# Designing a minibinder against NinB

The binding site on the NinB protein is largely helical, with charged and polar side chains interspersed among nonpolar ones. Covering such a surface strips water from its polar groups, and a binder has to repay that cost.

Target sequence: MIFDLSNPTMKQRAIRRIKHLFEKNAKIEVLEKKKNRTYSQNNYLHLILSQYALEYGDTLAEIKLEHFKKKVNPDIFKTTHVNFVTGEEREDWRSSANLNTEEFSLATERFRNYSAQTLGLYLPEPKDLIHLEEIKNKIEEHENQIYL

Starting minibinder, 89 residues: SKEEIENLKDQVYYASNLLESLLDEAVQKPPEDRKEYKEIAEELGKYMEGKWEEVKKKFGDKISKEDKEEIDFGIFIIKRYVKEIKKMQ

Folding the sequences together gives this model.
Amino acid sequence: MIFDLSNPTMKQRAIRRIKHLFEKNAKIEVLEKKKNRTYSQNNYLHLILSQYALEYGDTLAEIKLEHFKKKVNPDIFKTTHVNFVTGEEREDWRSSANLNTEEFSLATERFRNYSAQTLGLYLPEPKDLIHLEEIKNKIEEHENQIYL
Amino acid sequence: SKEEIENLKDQVYYASNLLESLLDEAVQKPPEDRKEYKEIAEELGKYMEGKWEEVKKKFGDKISKEDKEEIDFGIFIIKRYVKEIKKMQ
């Protein structure tokens, strides 16, 4: 989990999380996060997953977890957490926010191919700004139809 | 000032990145454990929208077209993440 401490809301969340971990006497590590992706890459992923979700008929959150991560990119996203007290293992799926540029490019390329194969939906590459703007407009139109 | 606009662009980047992380974490939680994720997402979304409105009012036409477009798009994405997190069961 990443906290931008220059943001007061995120600072408050970080403080609450640290207090909770102290109350449990947890072992913790705190790391300063560096940018690992460009601003446009963050927006790109949201747009293509939202377009797929609209076409498929599910939420963004479900498409991202069940399709983008589990079906298409398990090698990139799957992790295993071990409870050091019980020895129990838990499956966890890495956040896309933590991908570097190389991981991001590979994951999104695989998902574009997956979209074409499963739905016949041809999602744009990151540089296709005209197509990306069309997707943004389609998302906005769909939201306006849902709200009064 | 140019420094305030660049700081806002950084805030938009990190807020979007946090919301991405909140969505990714919340979807893996049972519904009863999602309340805090929804509350933080809503608070962050309101803060970022308010901050952009404040900066637009303060600087107006002094903000370049390119910066306005970048920040507008980032705020759109932030609002989208908030909506997606809030509509989880």
């Amino acid at each position: 989990m990443i906290f931008d401490l220059s943001n007061p809301t995120m600072k408050q969340r970080a403080i609450r999380r640290i207090k909770h971990l102290f109350e449990k006497n947890a072992k913790i590590e705190v790391l300063e996060k560096k940018k690992n992706r460009t601003y446009s890459q963050n927006n790109y992923l949201h747009l293509i997953l939202s377009q797929y979700a609209l076409e498929y008929g599910d939420t963004l959150a479900e498409i991202k977890l069940e399709h983008f991560k589990k079906k298409v990119n398990p090698d990139i996203f799957k992790t295993t957490h071990v409870n050091f007290v019980t020895g129990e293992e838990r499956e966890d799926w890495r956040s896309s926010a933590n991908l570097n540029t190389e991981e991001f490019s590979l994951a999104t390329e695989r998902f574009r191919n997956y979209s074409a194969q499963t739905l016949g939906l041809y999602l744009p590459e990151p540089k296709d700004l005209i197509h990306l703007e069309e997707i943004k407009n389609k998302i906005e139109e769909h939201e306006n139809q849902i709200y009064l | 000032s140019k420094e305030e606009i660049e700081n806002l662009k950084d805030q938009v980047y990190y807020a979007s990145n946090l919301l991405e992380s909140l969505l990714d974490e919340a979807v893996q939680k049972p519904p009863e454990d999602r309340k805090e994720y929804k509350e933080i997402a809503e608070e962050l979304g309101k803060y970022m929208e308010g901050k952009w409105e404040e900066v637009k009012k303060k600087f107006g036409d002094k903000i370049s077209k390119e910066d306005k477009e970048e920040i507008d798009f980032g705020i759109f994405i932030i609002k989208r993440y908030v909506k997606e997190i809030k509509k989880m069961q």

All structures and binding effects here are computed; none are measured. Each candidate makes one swap in the parent sequence, meaning the best design so far, and is compared with it.

## The binder's third helix

Binder Glu84 rests against target Leu60 and hydrogen-bonds to its backbone. How does E84N alter the interaction with the target?

Prediction: It leaves the interaction about the same, and Glu84 stays. Asn84 still touches Leu60 but loses the hydrogen bond. Binder Arg80 and Lys83 trade their salt bridges to target Glu143 for hydrogen bonds to the target backbone, so gains may offset losses.

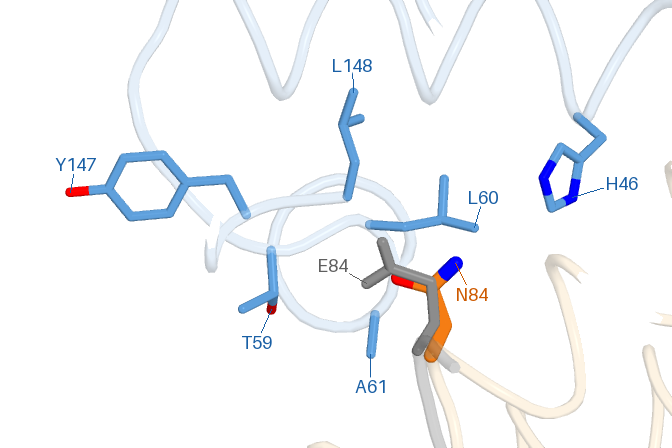
E84N, with the old side chain in gray, the new one in orange, and target residues including Leu60 and Leu148 in blue. Only one of the repeated predictions is pictured each time, with dashes for its possible hydrogen bonds; the discussion ignores those that don't recur across predictions.

Binder Ile77 packs against target Asn43 and His46. Does I77L weaken or strengthen binding?

Prediction: It weakens binding greatly, and Ile77 stays. No reliable bound arrangement emerges, so there are no new contacts to interpret. Leucine differs only in its branching, which suggests that shape matters here.

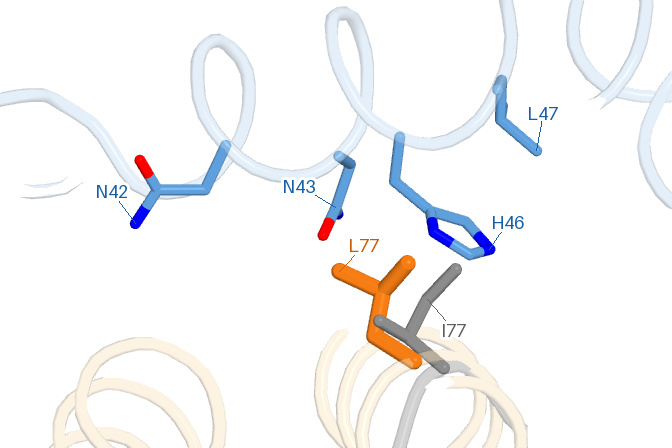
I77L near target Asn42, Asn43, His46 and Leu47.

Binder Tyr81 lies against target His46. What is your best estimate: does Y81R strengthen, weaken or preserve binding?

Prediction: It weakens binding sharply, by this estimate, so Tyr81 stays. Again the binder cannot be placed with confidence. A flexible, charged chain may be a poor substitute for an aromatic ring against His46.

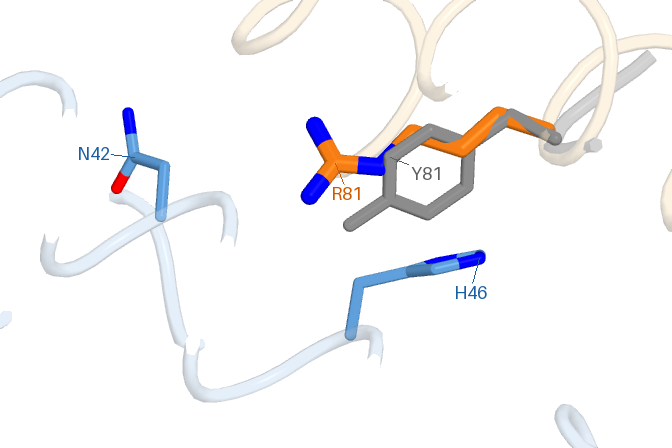
Y81R near target Asn42 and His46.

## The middle of the first helix

Binder Leu18 touches target Ile2. Is binding enhanced by the L18I candidate?

Prediction: Yes, enhanced, and L18I enters the parent sequence. The isoleucine keeps the Ile2 contact and also reaches target Asp4 and Met10. Branching closer to the backbone probably fits this patch better while keeping the side chain nonpolar.

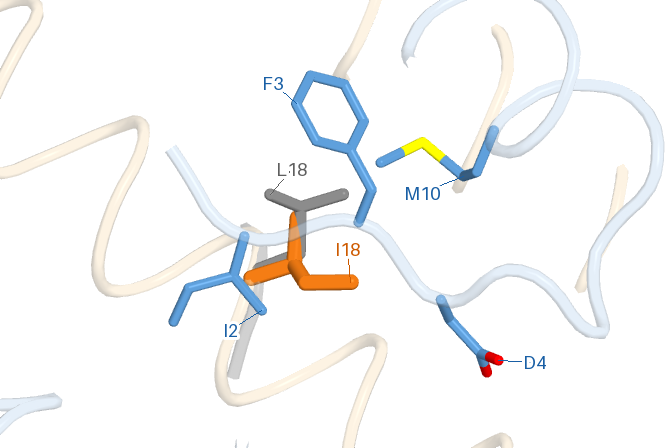
L18I near target Ile2, Phe3, Asp4 and Met10.

## Around target His46 and Leu60

On the third helix, binder Arg80 packs against target His46, Ile139 and Glu143, forming a salt bridge with the last. How does R80H alter the interaction?

Prediction: The interaction is enhanced, and R80H is carried forward. His80 touches the same residues, giving up the salt bridge but hydrogen-bonding to His46. Elsewhere, binder Tyr13 loses its hydrogen bonds to target Asn36, and binder Ile77 loses touch with target Asn43. A compact ring that pairs with His46 seems to outweigh these losses.

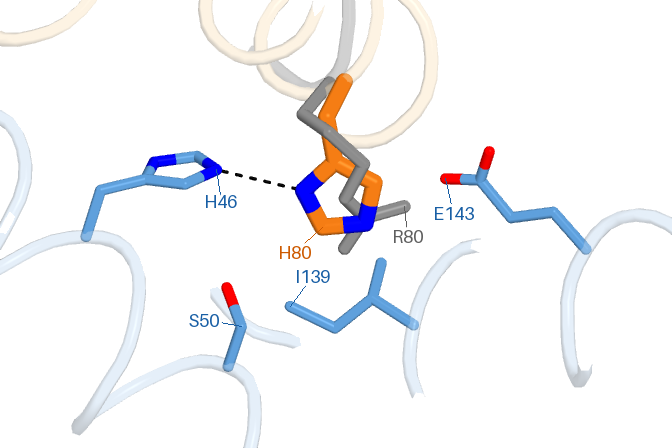
R80H near target His46, Ser50, Ile139 and Glu143.

One turn along, binder Glu84 still touches target Leu60 and bonds to its backbone. Does E84D weaken or strengthen binding?

Prediction: It weakens binding, and Glu84 stays. Asp84 still touches Leu60 but hydrogen-bonds to target His46 instead. Binder Glu25 also loses a hydrogen bond to the backbone of target Met1, and binder Gln28 parts from target Leu65. Asparagine gives up the Leu60 bond without penalty in the earlier parent, so the cost may lie in holding a negative charge on a shorter chain, or in those distant losses.

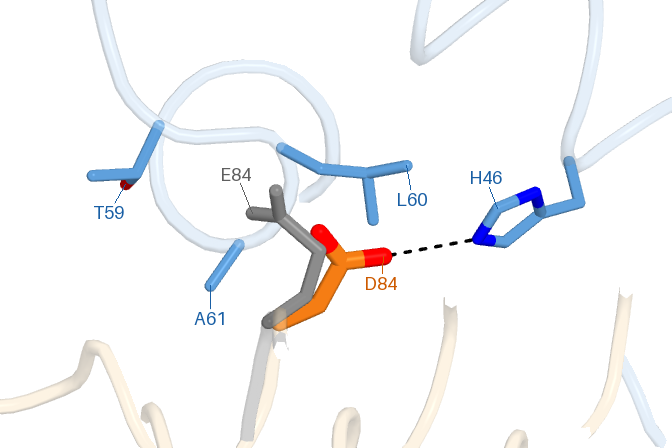
E84D near target His46, Thr59, Leu60 and Ala61.

## Along the first helix

Binder Tyr14 leans on target Lys35. Would you estimate that Y14F strengthens, weakens or preserves binding?

Prediction: It strengthens binding, by this estimate, and Y14F joins the parent sequence. The binder shifts, and Phe14 meets target Val30. Binder Ser16 and Asn17 gain hydrogen bonds to target Asn42, while binder Asp10, Val12 and Tyr13 lose their respective links to target Lys35, Tyr39 and the Arg37 backbone. The benefit could come from the new nonpolar contact or from the wider repositioning.

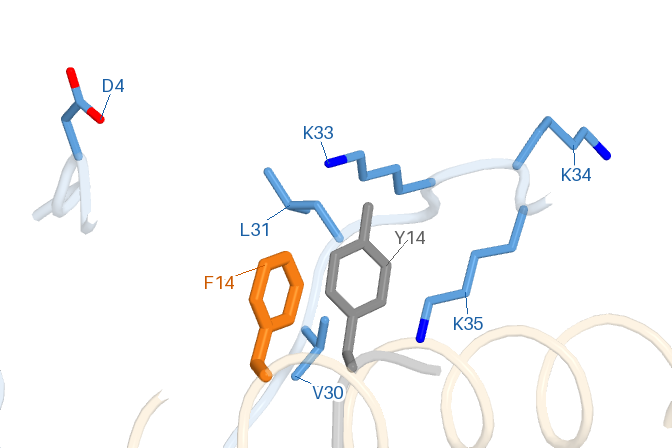
Y14F among target residues including Val30 and Lys35.

Binder Phe14 now sits against target Val30. Is binding enhanced by the F14S candidate?

Prediction: No, essentially unaltered, and Phe14 stays. Ser14 makes no lasting contact with the target, so packing on Val30 looks dispensable. The preceding gain probably owes more to the repositioning that accompanies the loss of tyrosine.

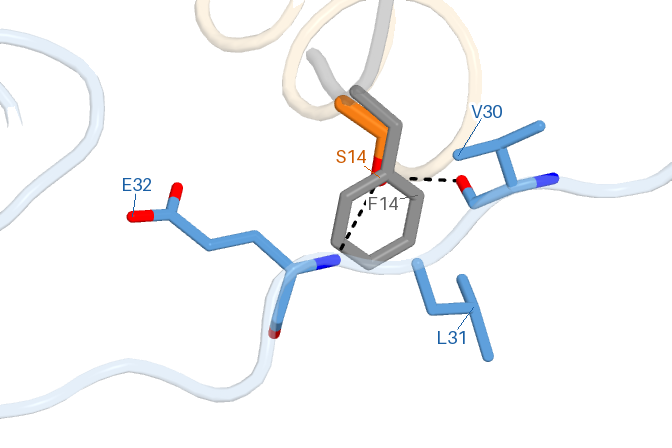
F14S near target Val30, Leu31 and Glu32.

Binder Asp10 has no stable target partner in the current parent sequence. How does D10E alter the interaction?

Prediction: It leaves the interaction much as it is, and Asp10 stays. The binder moves, but Glu10 finds no partner either. Lengthening an unengaged acid apparently matters little.

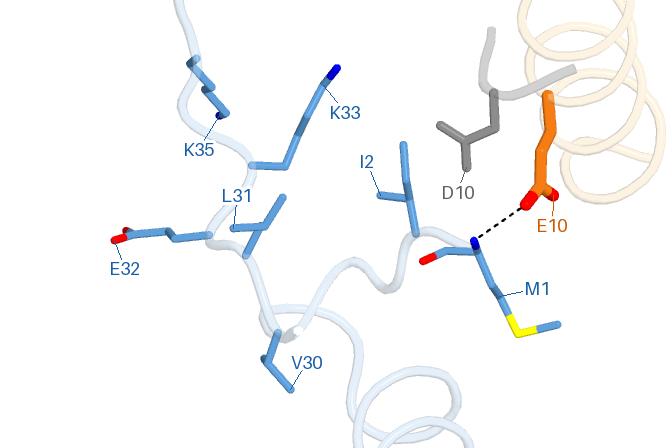
D10E with target residues including Glu32, Lys33 and Lys35.

Binder Gln28 packs against target Trp93 and hydrogen-bonds to its backbone. Does Q28E weaken or strengthen binding?

Prediction: It weakens binding, and Gln28 stays. Glu28 keeps both interactions but brings a negative charge close to target Asp92. Repulsion is the likely cost, even though the binder shifts and its Tyr13 gains contacts with target Arg37, Thr38 and Tyr39.

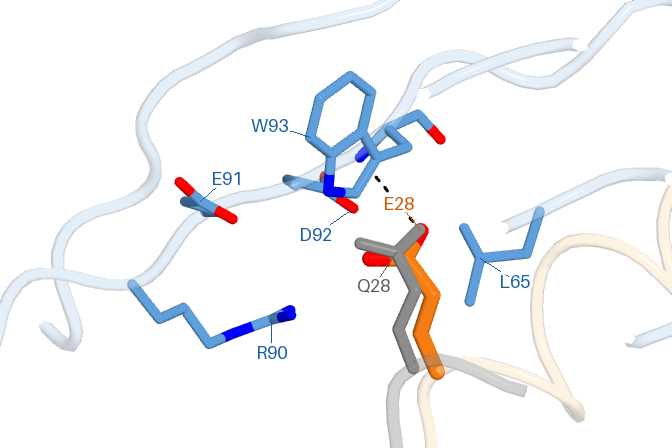
Q28E among target residues including Asp92 and Trp93.

## The third helix opposite target His46

Binder Ile77 now nestles against target Asn43, His46 and Leu47. What is your best estimate: does I77H strengthen, weaken or preserve binding?

Prediction: It weakens binding, by this estimate, so Ile77 stays. His77 keeps those neighbors and adds a hydrogen bond to His46. The binder shifts, however: its Glu20 loses a bond to the backbone of target Ala97, and its Met88 leaves target Ala61. Together with the leucine result, this suggests that isoleucine's particular shape helps seat the helix.

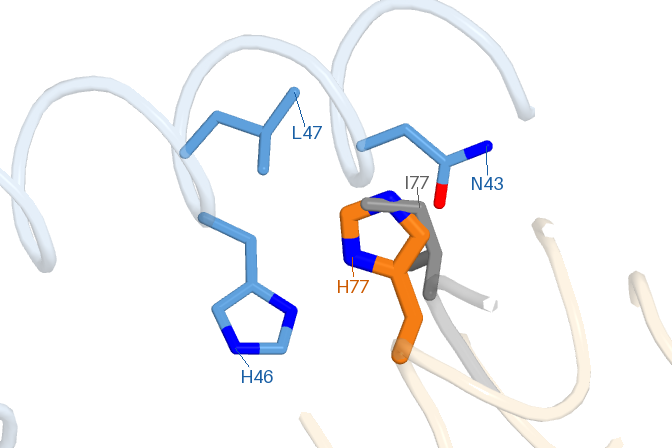
I77H near target Asn43, His46 and Leu47.

Binder His80 hydrogen-bonds to target His46 and packs against it, Ile139 and Glu143. Is binding enhanced by the H80K candidate?

Prediction: No, greatly diminished, and His80 stays. Lys80 touches His46 and Ile139 and forms a salt bridge with Glu143, but lacks the hydrogen bond to His46. The binder moves, and its Glu20, Leu23 and Ile77 lose their respective contacts with target Ala97, Leu60 and Asn43. Both arginine and lysine make the salt bridge yet trail histidine, so the ring's fit and hydrogen bond appear to count for more.

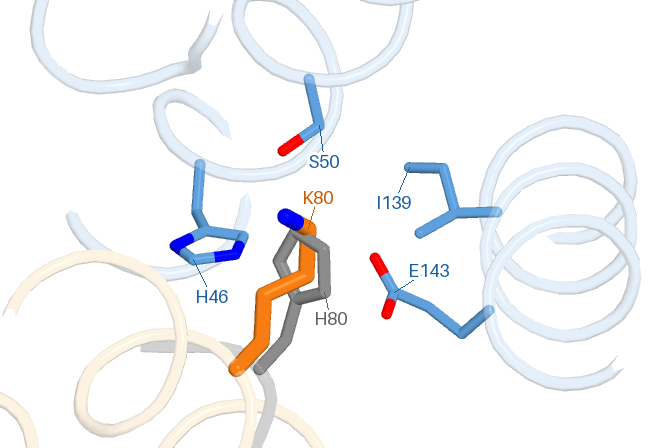
H80K near target His46, Ser50, Ile139 and Glu143.

## Polar contacts of the first helix

Binder Asp24 forms salt bridges with target Lys64 and Lys69, and hydrogen-bonds to target Ser95 and the Ser96 backbone. How does D24E alter the interaction?

Prediction: The interaction is greatly diminished, and Asp24 stays. Glu24 keeps these links and even adds a hydrogen bond to Ser96. But the binder shifts, its Glu20 loses hydrogen bonds to target Ser96 and Ala97, and its Gln28 loses the one to target Trp93. The extra methylene probably pushes the surrounding network out of register.

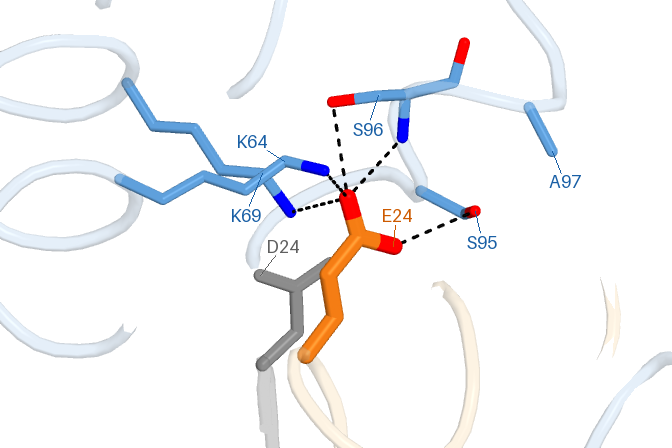
D24E near target Lys64, Lys69, Ser95, Ser96 and Ala97.

Binder Ser16 hydrogen-bonds to target Asn42 through both its side chain and its backbone. Does S16A weaken or strengthen binding?

Prediction: Neither; binding is about steady, and Ser16 stays. The binder repositions, but Ala16 retains the backbone bond, suggesting that the hydroxyl adds little.

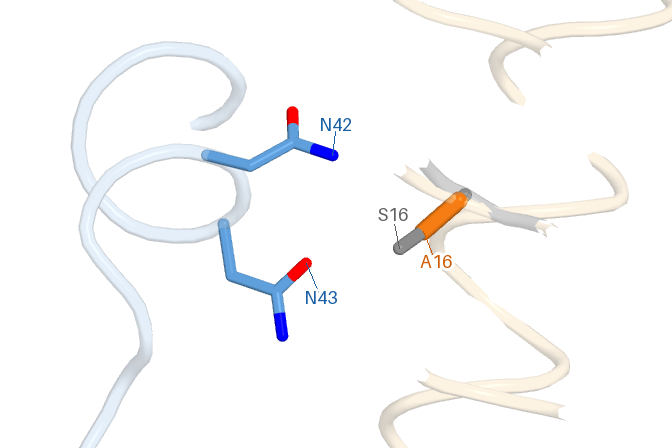
S16A near target Asn42 and Asn43.

## The second and third helices

On the second helix, binder Ile40 touches target Lys19. Would you estimate that I40A strengthens, weakens or preserves binding?

Prediction: It roughly preserves binding, by this estimate, and Ile40 stays. The binder shifts and Ala40 has no persistent target contact, so the packing against Lys19 seems to contribute little.

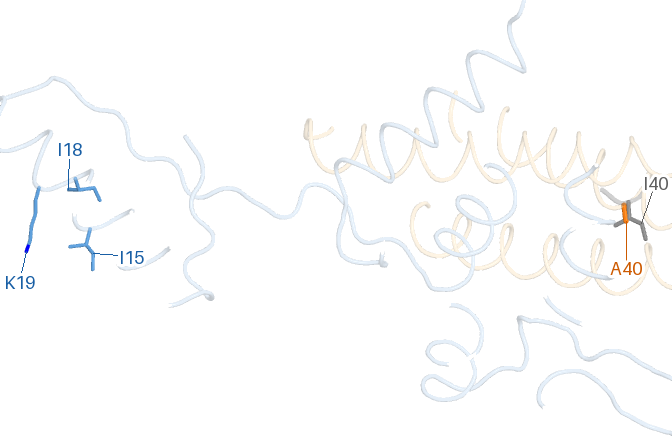
I40A near target Ile15, Ile18 and Lys19.

On the third helix, binder Glu66 makes no sustained contact with the target. Is binding enhanced by the E66D candidate?

Prediction: No, essentially unaltered, and Glu66 stays. Although the binder's placement changes, Asp66 is also unengaged and carries the same charge, which probably explains the result.

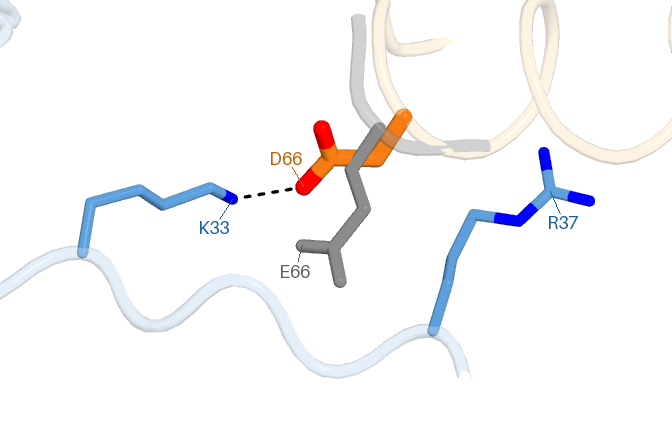
E66D with target Lys33 and Arg37.

## The whole interface

The best design carries L18I, R80H and Y14F. It is predicted to bind far better than the starting minibinder, and its interface is modelled with confidence.

Final sequence: SKEEIENLKDQVYFASNILESLLDEAVQKPPEDRKEYKEIAEELGKYMEGKWEEVKKKFGDKISKEDKEEIDFGIFIIKHYVKEIKKMQ

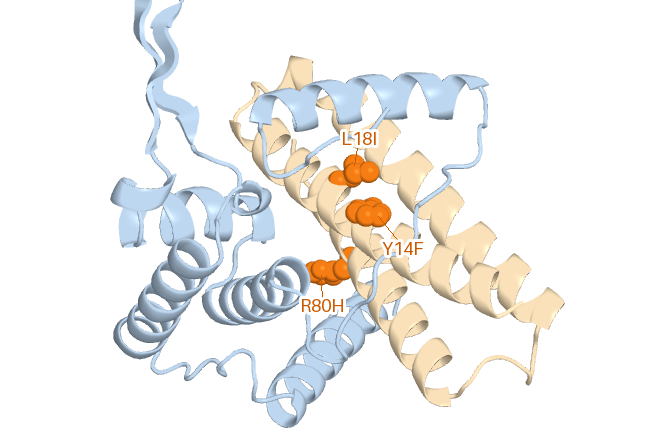
The final complex, with the target in pale blue, the binder in pale orange, and the side chains changed by Y14F, L18I and R80H as orange spheres.

What does NinB want from a binder? The predictions favor two main anchors. On the binder's third helix, they favor β-branched Ile77, compact, hydrogen-bonding His80 and aromatic Tyr81, all gathered around target His46. Nearby position 84 accepts glutamate or, in the starting design, asparagine. Binder Phe73 and Phe76 extend this face toward target Lys136, though no swap tests them.

On the first helix, the predictions favor short, acidic Asp24 against target Lys64 and Lys69, and neutral Gln28 beside target Asp92 and Trp93. Binder Glu20 is untested, but several candidates with weaker predicted binding lose its bond to target Ala97. Binder position 18 prefers isoleucine to leucine, and in the final model it touches the target's own Ile18. Position 14 does better with phenylalanine than tyrosine, with serine about as good as phenylalanine. Positions 10, 16, 40 and 66 tolerate the swaps tried.

The predictions argue against glutamate at binder positions 24 and 28, leucine or histidine at 77, long cationic chains at 80, arginine at 81 and aspartate at 84. They favor judging each new hydrogen bond or salt bridge by what happens to the rest of the interface.